# Designing a minibinder against a Dyella host attachment protein

The target was a host attachment protein from Dyella, or possibly one domain of it, and the binder was an 89-residue miniprotein. All structures and binding effects described here came from computation, and none should be taken as an experimental result.

Target sequence: MAICWILVSDAARARLFCAAERDSALVEVACYTNPELRGSAQAGGRDQPLPRTHDSLGPGRHAIEPHTSRRTKNARQFASALVDVLSAAHDQRQFQRLFLVAPPQFLGMLREAVGNPETIGFTGEIGRDYVALSPAELHDQLHTEYPHEFHATPARLAS

Starting binder sequence: QSFAEETAEMLKEELENAESKNLDQAIIMFGGKAFIMLRRTEDGIDISVRVMGDAKEFFEELLEKAKDELEPEIYEKLKKKVEEALAKL

Co-folded model of the target and the binder:
């Protein structure tokens, strides 16, 4: 039996699901929160950087905005922390197969942090923001993308 | 609303979410500098706090704001663990 873990995440939060068998329902077992990117102080609409045009003297002569953002650095730190949790659990043999589900930019950060996929049991990915899905909806997406890894499950009365 | 206030509200929300879903654990991660781990045990919620940086003022403000957000028993557990973690810095 090969226990599968599915991390569904964006840069603000993550949900961890477990499936004991390929036809098992997904069970949410943990969640992780990044308060710096979830909070309204970081997400406020008025906090957007304004263009700096102090030295504009015609087309194409605008001040260069900083490209490195505090949000991107923080998102990488969150991705690294998530992978540390998964790596420690994999070392303790809590799972054998790992799926990563995240929007493309954050998925790239997770993949960067994983490095060698064999060390964490990395098996597949979906480049979509599915954090808000129910377990049944998430399973449907996993079955669609990886039908050999996630088989159809029996109908559920309370899902 | 300050970051500490928002964090206190998130902590309440994460406790409620973990309880309603019967999660094994919930972790709040602060940019690699600290985390608060909430773990379900047979005796209730176990809280762990780790601080790896200079966060004393933030956590002191967090405790002030969390007092009104959390149930008294949970708040006292959090306060004890935060104070223990800060004492090790």
């Amino acid at each position: 039996m090969a226990i599968c873990w599915i991390l569904v995440s964006d840069a603000a939060r993550a949900r961890l699901f477990c499936a004991a068998e390929r036809d098992s329902a997904l069970v949410e077992v943990a969640c992780y929160t990044n308060p710096e990117l979830r909070g309204s102080a970081q997400a406020g609409g008025r906090d957007q950087p304004l263009p700096r045009t102090h030295d504009s003297l015609g087309p194409g002569r605008h001040a260069i905005e900083p490209h490195t953002s505090r949000r991107t650095k923080n998102a990488r730190q969150f991705a690294s922390a998530l992978v540390d949790v998964l790596s420690a659990a994999h070392d303790q043999r809590q799972f054998q197969r790992l799926f990563l589900v995240a929007p493309p930019q954050f998925l790239g950060m997770l993949r960067e942090a994983v490095g060698n996929p064999e060390t964490i049991g990395f098996t597949g990915e979906i480049g979509r923001d599915y954090v808000a899905l129910s377990p049944a909806e998430l399973h449907d997406q996993l079955h669609t993308e990886y039908p050999h890894e996630f088989h159809a499950t029996p109908a559920r009365l309370a899902s | 609303q300050s970051f500490a206030e928002e964090t206190a509200e998130m902590l309440k929300e994460e406790l409620e979410n973990a309880e309603s879903k019967n999660l094994d654990q919930a972790i709040i991660m602060f940019g690699g500098k600290a985390f608060i781990m909430l773990r379900r045990t047979e005796d209730g919620i176990d809280i762990s706090v780790r601080v790896m940086g200079d966060a004393k003022e933030f956590f002191e403000e967090l405790l002030e704001k969390a007092k009104d957000e959390l149930e008294p028993e949970i708040y006292e557990k959090l306060k004890k663990k935060v104070e223990e973690a800060l004492a090790k810095l």

The site centered on an exposed strand of the target, running from Glu28 to Thr33. A loop carrying Pro35, Glu36 and Arg38 followed it, and a helix alongside presented Phe78, Ala81 and Leu82. The starting binder paired its first strand with the target's through backbone hydrogen bonds and laid its first helix against the loop. Each variant was made from, and compared with, the best design up to that point, called the template.

1. Glu6Leu ranked far worse than the starting design. In the binder's first helix, Glu6 had only grazed the target's Gly39 and Ser40, yet with leucine the complex could not be placed reliably. A greasy side chain may have been ill suited to this polar rim, but such faint contacts did not account for so large an effect.

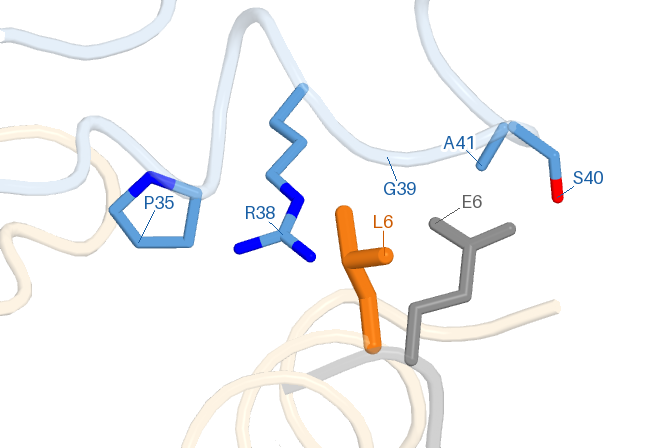
Glu6Leu, laid onto the earlier design's pose near target Gly39 and Ser40, with the old side chain in gray, the new one in orange and target residues in blue. Throughout, dashed lines are the polar contacts of just the one model drawn; the text follows the consensus of the predictions, so the two can differ.

2. Met29Ile and Asp54Glu, made together, were favored by the calculation and gave the new template. On the binder's first strand, Ile29 kept methionine's backbone hydrogen bond to target Thr33 and its packing against Tyr32, Phe78 and Ala81, though it no longer reached Leu82. In a binder loop, Glu54 touched target Thr53, whereas aspartate had made no lasting contact. Isoleucine's preference for strands and glutamate's longer reach were both plausible contributors, but their effects could not be separated.

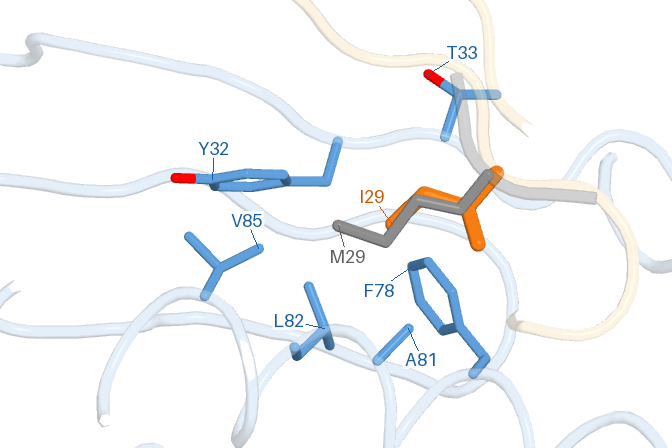
Met29Ile beside target Tyr32, Thr33, Phe78, Ala81 and Leu82.

3. With Glu54Val, predicted binding was weaker. The binder loop lost its contact with target Thr53 and gained nothing in return. Valine is short and nonpolar, and probably could not stand in for a flexible acid at this edge of the interface.

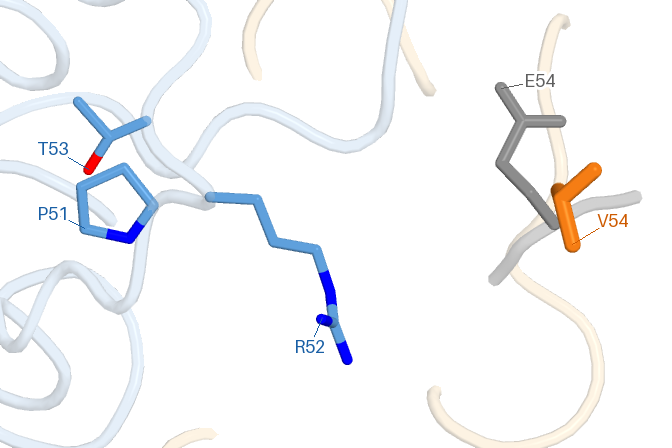
Glu54Val near target Pro51, Arg52 and Thr53.

4. Ala26Phe was strongly disfavored. Like alanine, the phenylalanine on the binder's first strand made only glancing contact with target Cys31, but the binder shifted, and its Lys21 stopped packing against target Glu28. The likely reading was that the ring could not be accommodated without disturbing the docking.

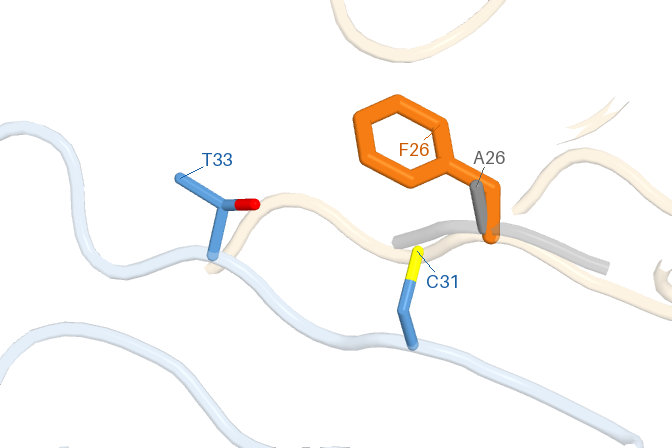
Ala26Phe next to target Cys31 and Thr33.

5. Glu54Arg ranked worse than the template. Arginine had ample length, yet it too lost the contact with target Thr53. Since valine and arginine both removed the negative charge, the acid itself may have mattered, perhaps because target Arg52 lay nearby, although no salt bridge to it was seen.

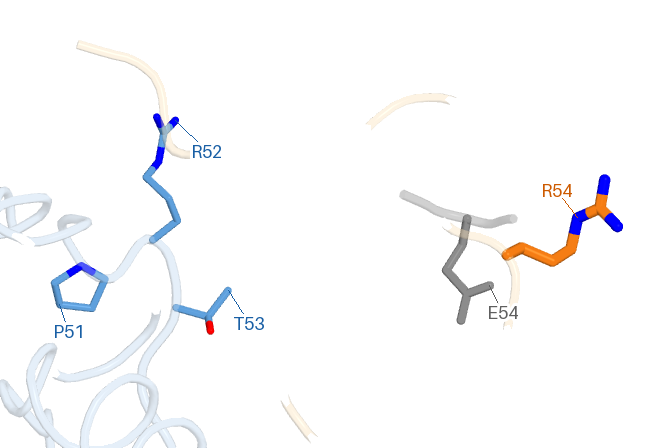
Glu54Arg near target Pro51, Arg52 and Thr53.

6. Predicted binding was stronger with Ile27Val, which was carried forward. In the middle of the binder's paired strand, valine made the same backbone hydrogen bonds to target Cys31 and Thr33 and still packed against Tyr32. The contacts therefore did not explain the gain. Valine keeps the beta branching that suits a strand, and having one carbon fewer may have let it sit more comfortably against the tyrosine ring.

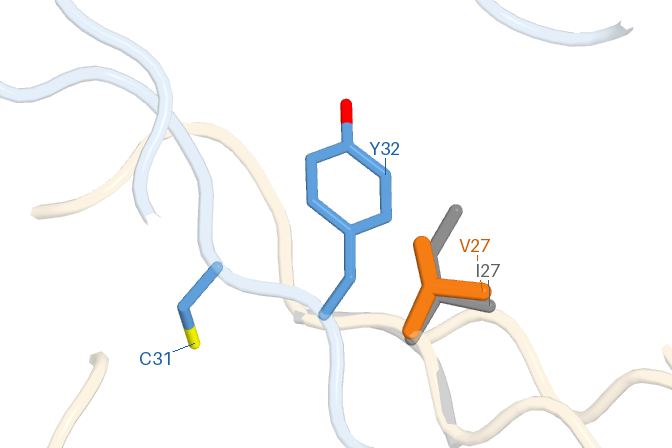
Ile27Val against target Cys31 and Tyr32.

7. Met10Gly ranked far worse. From the binder's first helix, Met10 had lain against target Thr33, Pro35 and Arg38, and without it no trustworthy binding arrangement emerged. Glycine removes the whole side chain and also destabilizes helices, so it probably cost both the packing and some of the structure supporting it.

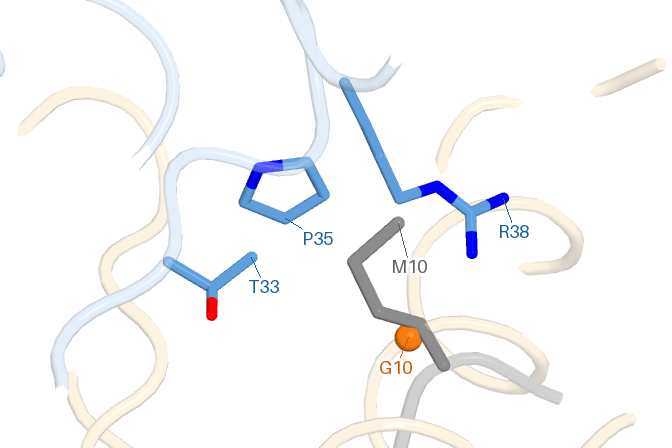
Met10Gly facing target Thr33, Pro35 and Arg38.

8. The calculation favored Ile28Met, and this variant became the template. Both side chains packed against target Pro35 from the binder's first strand, so no new partner explained the result. Methionine is unbranched and flexible, and it may have molded itself to the proline ring better than isoleucine could.

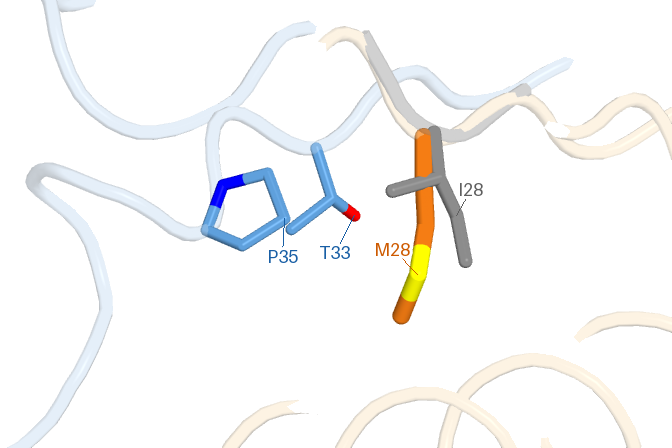
Ile28Met beside target Thr33 and Pro35.

9. The combination of Asp24Gln and Ile29Gly was heavily disfavored. No reliable complex was predicted. In the template, binder Asp24 had made a backbone hydrogen bond to target Val29, while Ile29 had bonded to Thr33 and covered Tyr32, Phe78 and Ala81. Glutamine could in principle offer the same backbone bond, whereas glycine would uncover the hydrophobic patch and loosen the strand. That made Ile29Gly the likelier cause, though neither substitution was tested alone.

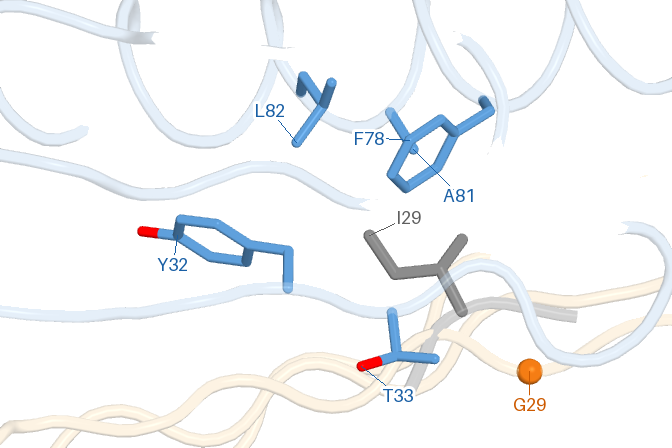
Ile29Gly, one of the two substitutions, at target Tyr32, Phe78 and Ala81.

10. Glu57Gly left predicted binding essentially unchanged, and the template was retained. Neither residue made a persistent contact with the target from this position in the binder's second helix, which probably explained why even glycine was tolerated.

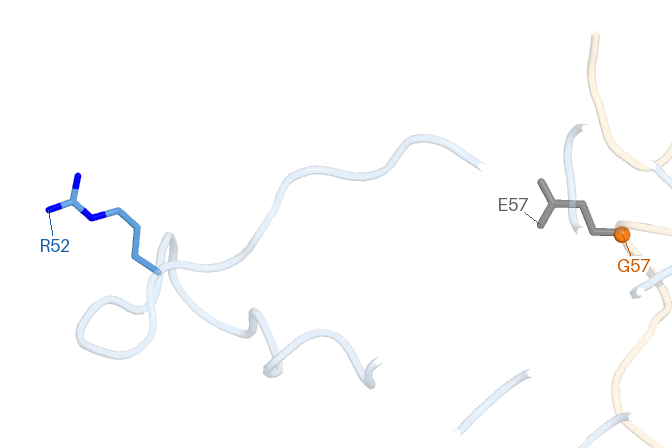
Glu57Gly, shown with target Arg52.

11. For Ala26Gly, predicted binding was weaker. The binder's slight contact with target Cys31 remained, so the contacts offered no explanation. Glycine may have made the strand too flexible, or left a gap where the methyl group had been. Taken with the phenylalanine result, this suggested a position that needed a side chain but had room for only a small one.

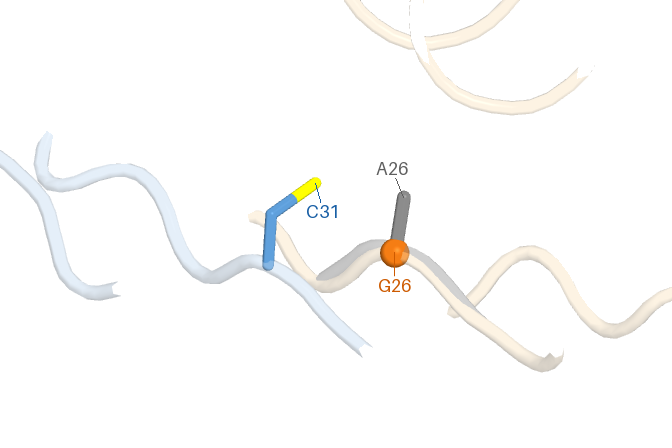
Ala26Gly next to target Cys31.

12. Val27Ile ranked worse. Restoring the binder's original isoleucine again left the backbone bonds to target Cys31 and Thr33 and the packing on Tyr32 intact. The result agreed with variant 6 and showed that the preference for valine persisted with methionine at the neighboring position, presumably as a matter of fine steric fit.

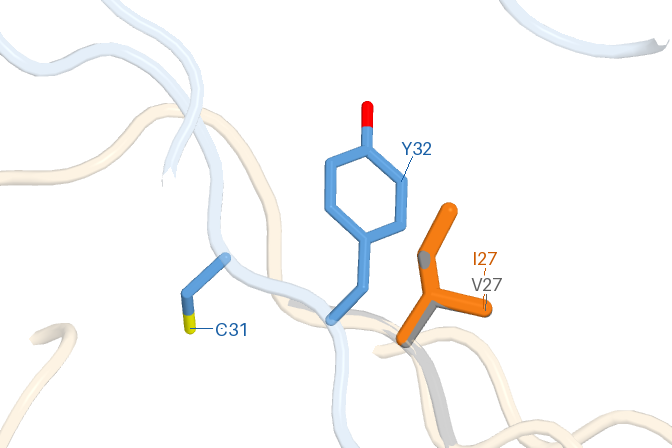
Val27Ile against target Cys31 and Tyr32.

13. Glu6Asp ranked level with the template and was not adopted. The binder residue brushed target Ala41 instead of Gly39, exchanging one marginal contact for another. Given the result with leucine, acidic or polar character seemed to matter more here than length.

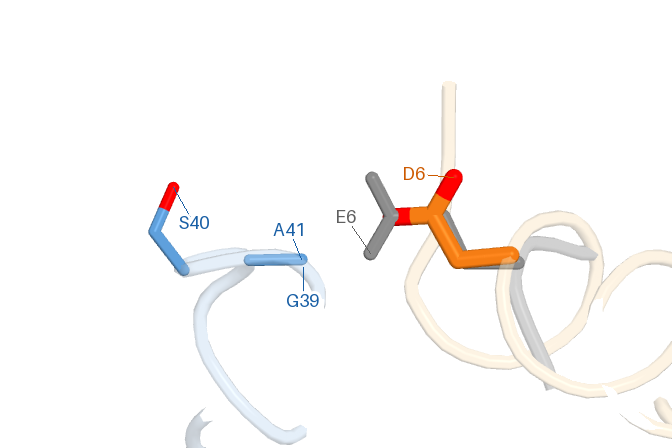
Glu6Asp near target Gly39, Ser40 and Ala41.

14. The calculation disfavored Phe3Met. Near the start of the binder's first helix, methionine still packed against target Pro35 and Glu36. Aromatic rings stack well on proline, so the flat, rigid face of phenylalanine probably made a better contact with the same partners.

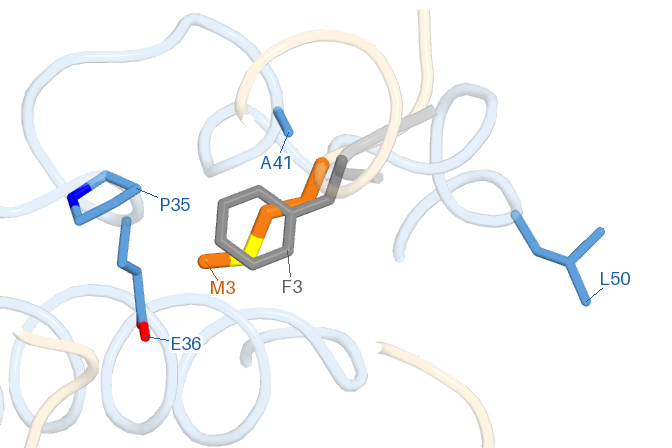
Phe3Met at target Pro35 and Glu36.

15. Predicted binding was much weaker when Thr7Tyr was paired with Asn17Gln. Both lay in the binder's first helix. Tyr7 packed against target Pro35, which threonine had only skimmed, but binder Phe3 lost its hold on Pro35 and Glu36. Gln17, meanwhile, lost asparagine's faint contact with target Cys31. The tyrosine may have crowded out the phenylalanine, though the loss could not be assigned to either substitution alone.

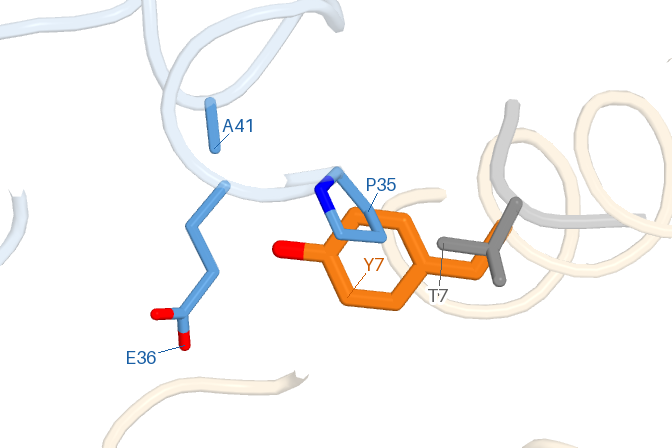
Thr7Tyr, one of the two substitutions, beside target Pro35 and Glu36.

16. Leu23Ile with Glu57Ala was neither favored nor disfavored, so the template stood. In the loop before the binder's first strand, Ile23 kept leucine's contacts with target Glu28 and Val29 and touched Ala30 instead of Cys31. Binder Ala57, like glutamate, stayed clear of the target. The salt bridge from binder Lys21 to target Glu28 disappeared, suggesting that it was dispensable or that its loss was offset.

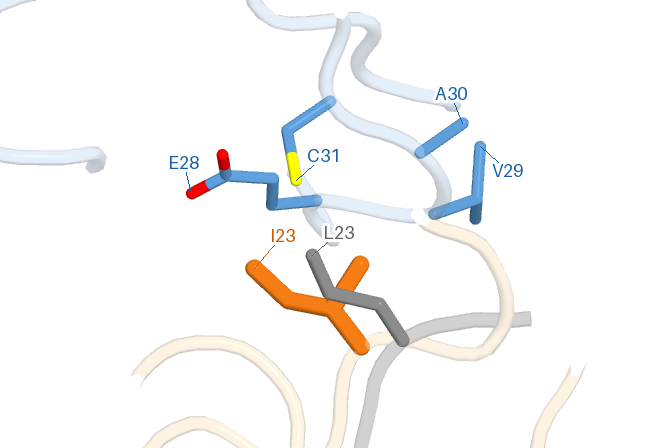
Leu23Ile, one of the two substitutions, along target Glu28, Val29, Ala30 and Cys31.

The best design overall was variant 8, carrying Ile27Val, Ile28Met, Met29Ile and Asp54Glu. It ranked far better than the starting design, and its interface was predicted with confidence.

Final binder sequence: QSFAEETAEMLKEELENAESKNLDQAVMIFGGKAFIMLRRTEDGIDISVRVMGEAKEFFEELLEKAKDELEPEIYEKLKKKVEEALAKL

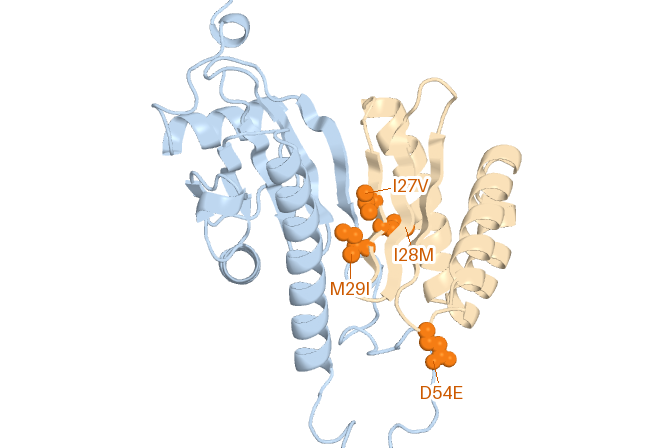
The final complex, with the target in pale blue, the binder in pale orange and the side chains that differ from the start as orange spheres.

Against this target, the predictions favored a binder whose residues 24, 25, 27 and 29 paired through their backbone with target Val29, Cys31 and Thr33. Along that strand, fit counted for more than bulk. Alanine was preferred at binder position 26, and valine at 27 against target Tyr32. A hydrophobic residue at 29, isoleucine in the best design, covered target Tyr32, Phe78 and Ala81.

Target Pro35 was the other focus, surrounded by binder Phe3, Met10, Met28 and Phe30, with an aromatic ring favored at position 3 and flexible methionine at 28. Around this core, salt bridges joined binder Glu14 to target Arg38, binder Lys21 to target Glu28, and binder Lys33 to target Glu36, although none was tested directly. The calculations favored an acid at binder position 6 and glutamate over valine or arginine at 54, even though the latter's contact with target Thr53 was not a steady feature of the final model. Binder position 57 was tolerant.

The predictions argued against glycine at binder positions 10 and 26, and probably 29, against leucine at 6 and against a large ring at 26. They also suggested caution over adding bulk at binder position 7, beside an already well-covered target Pro35.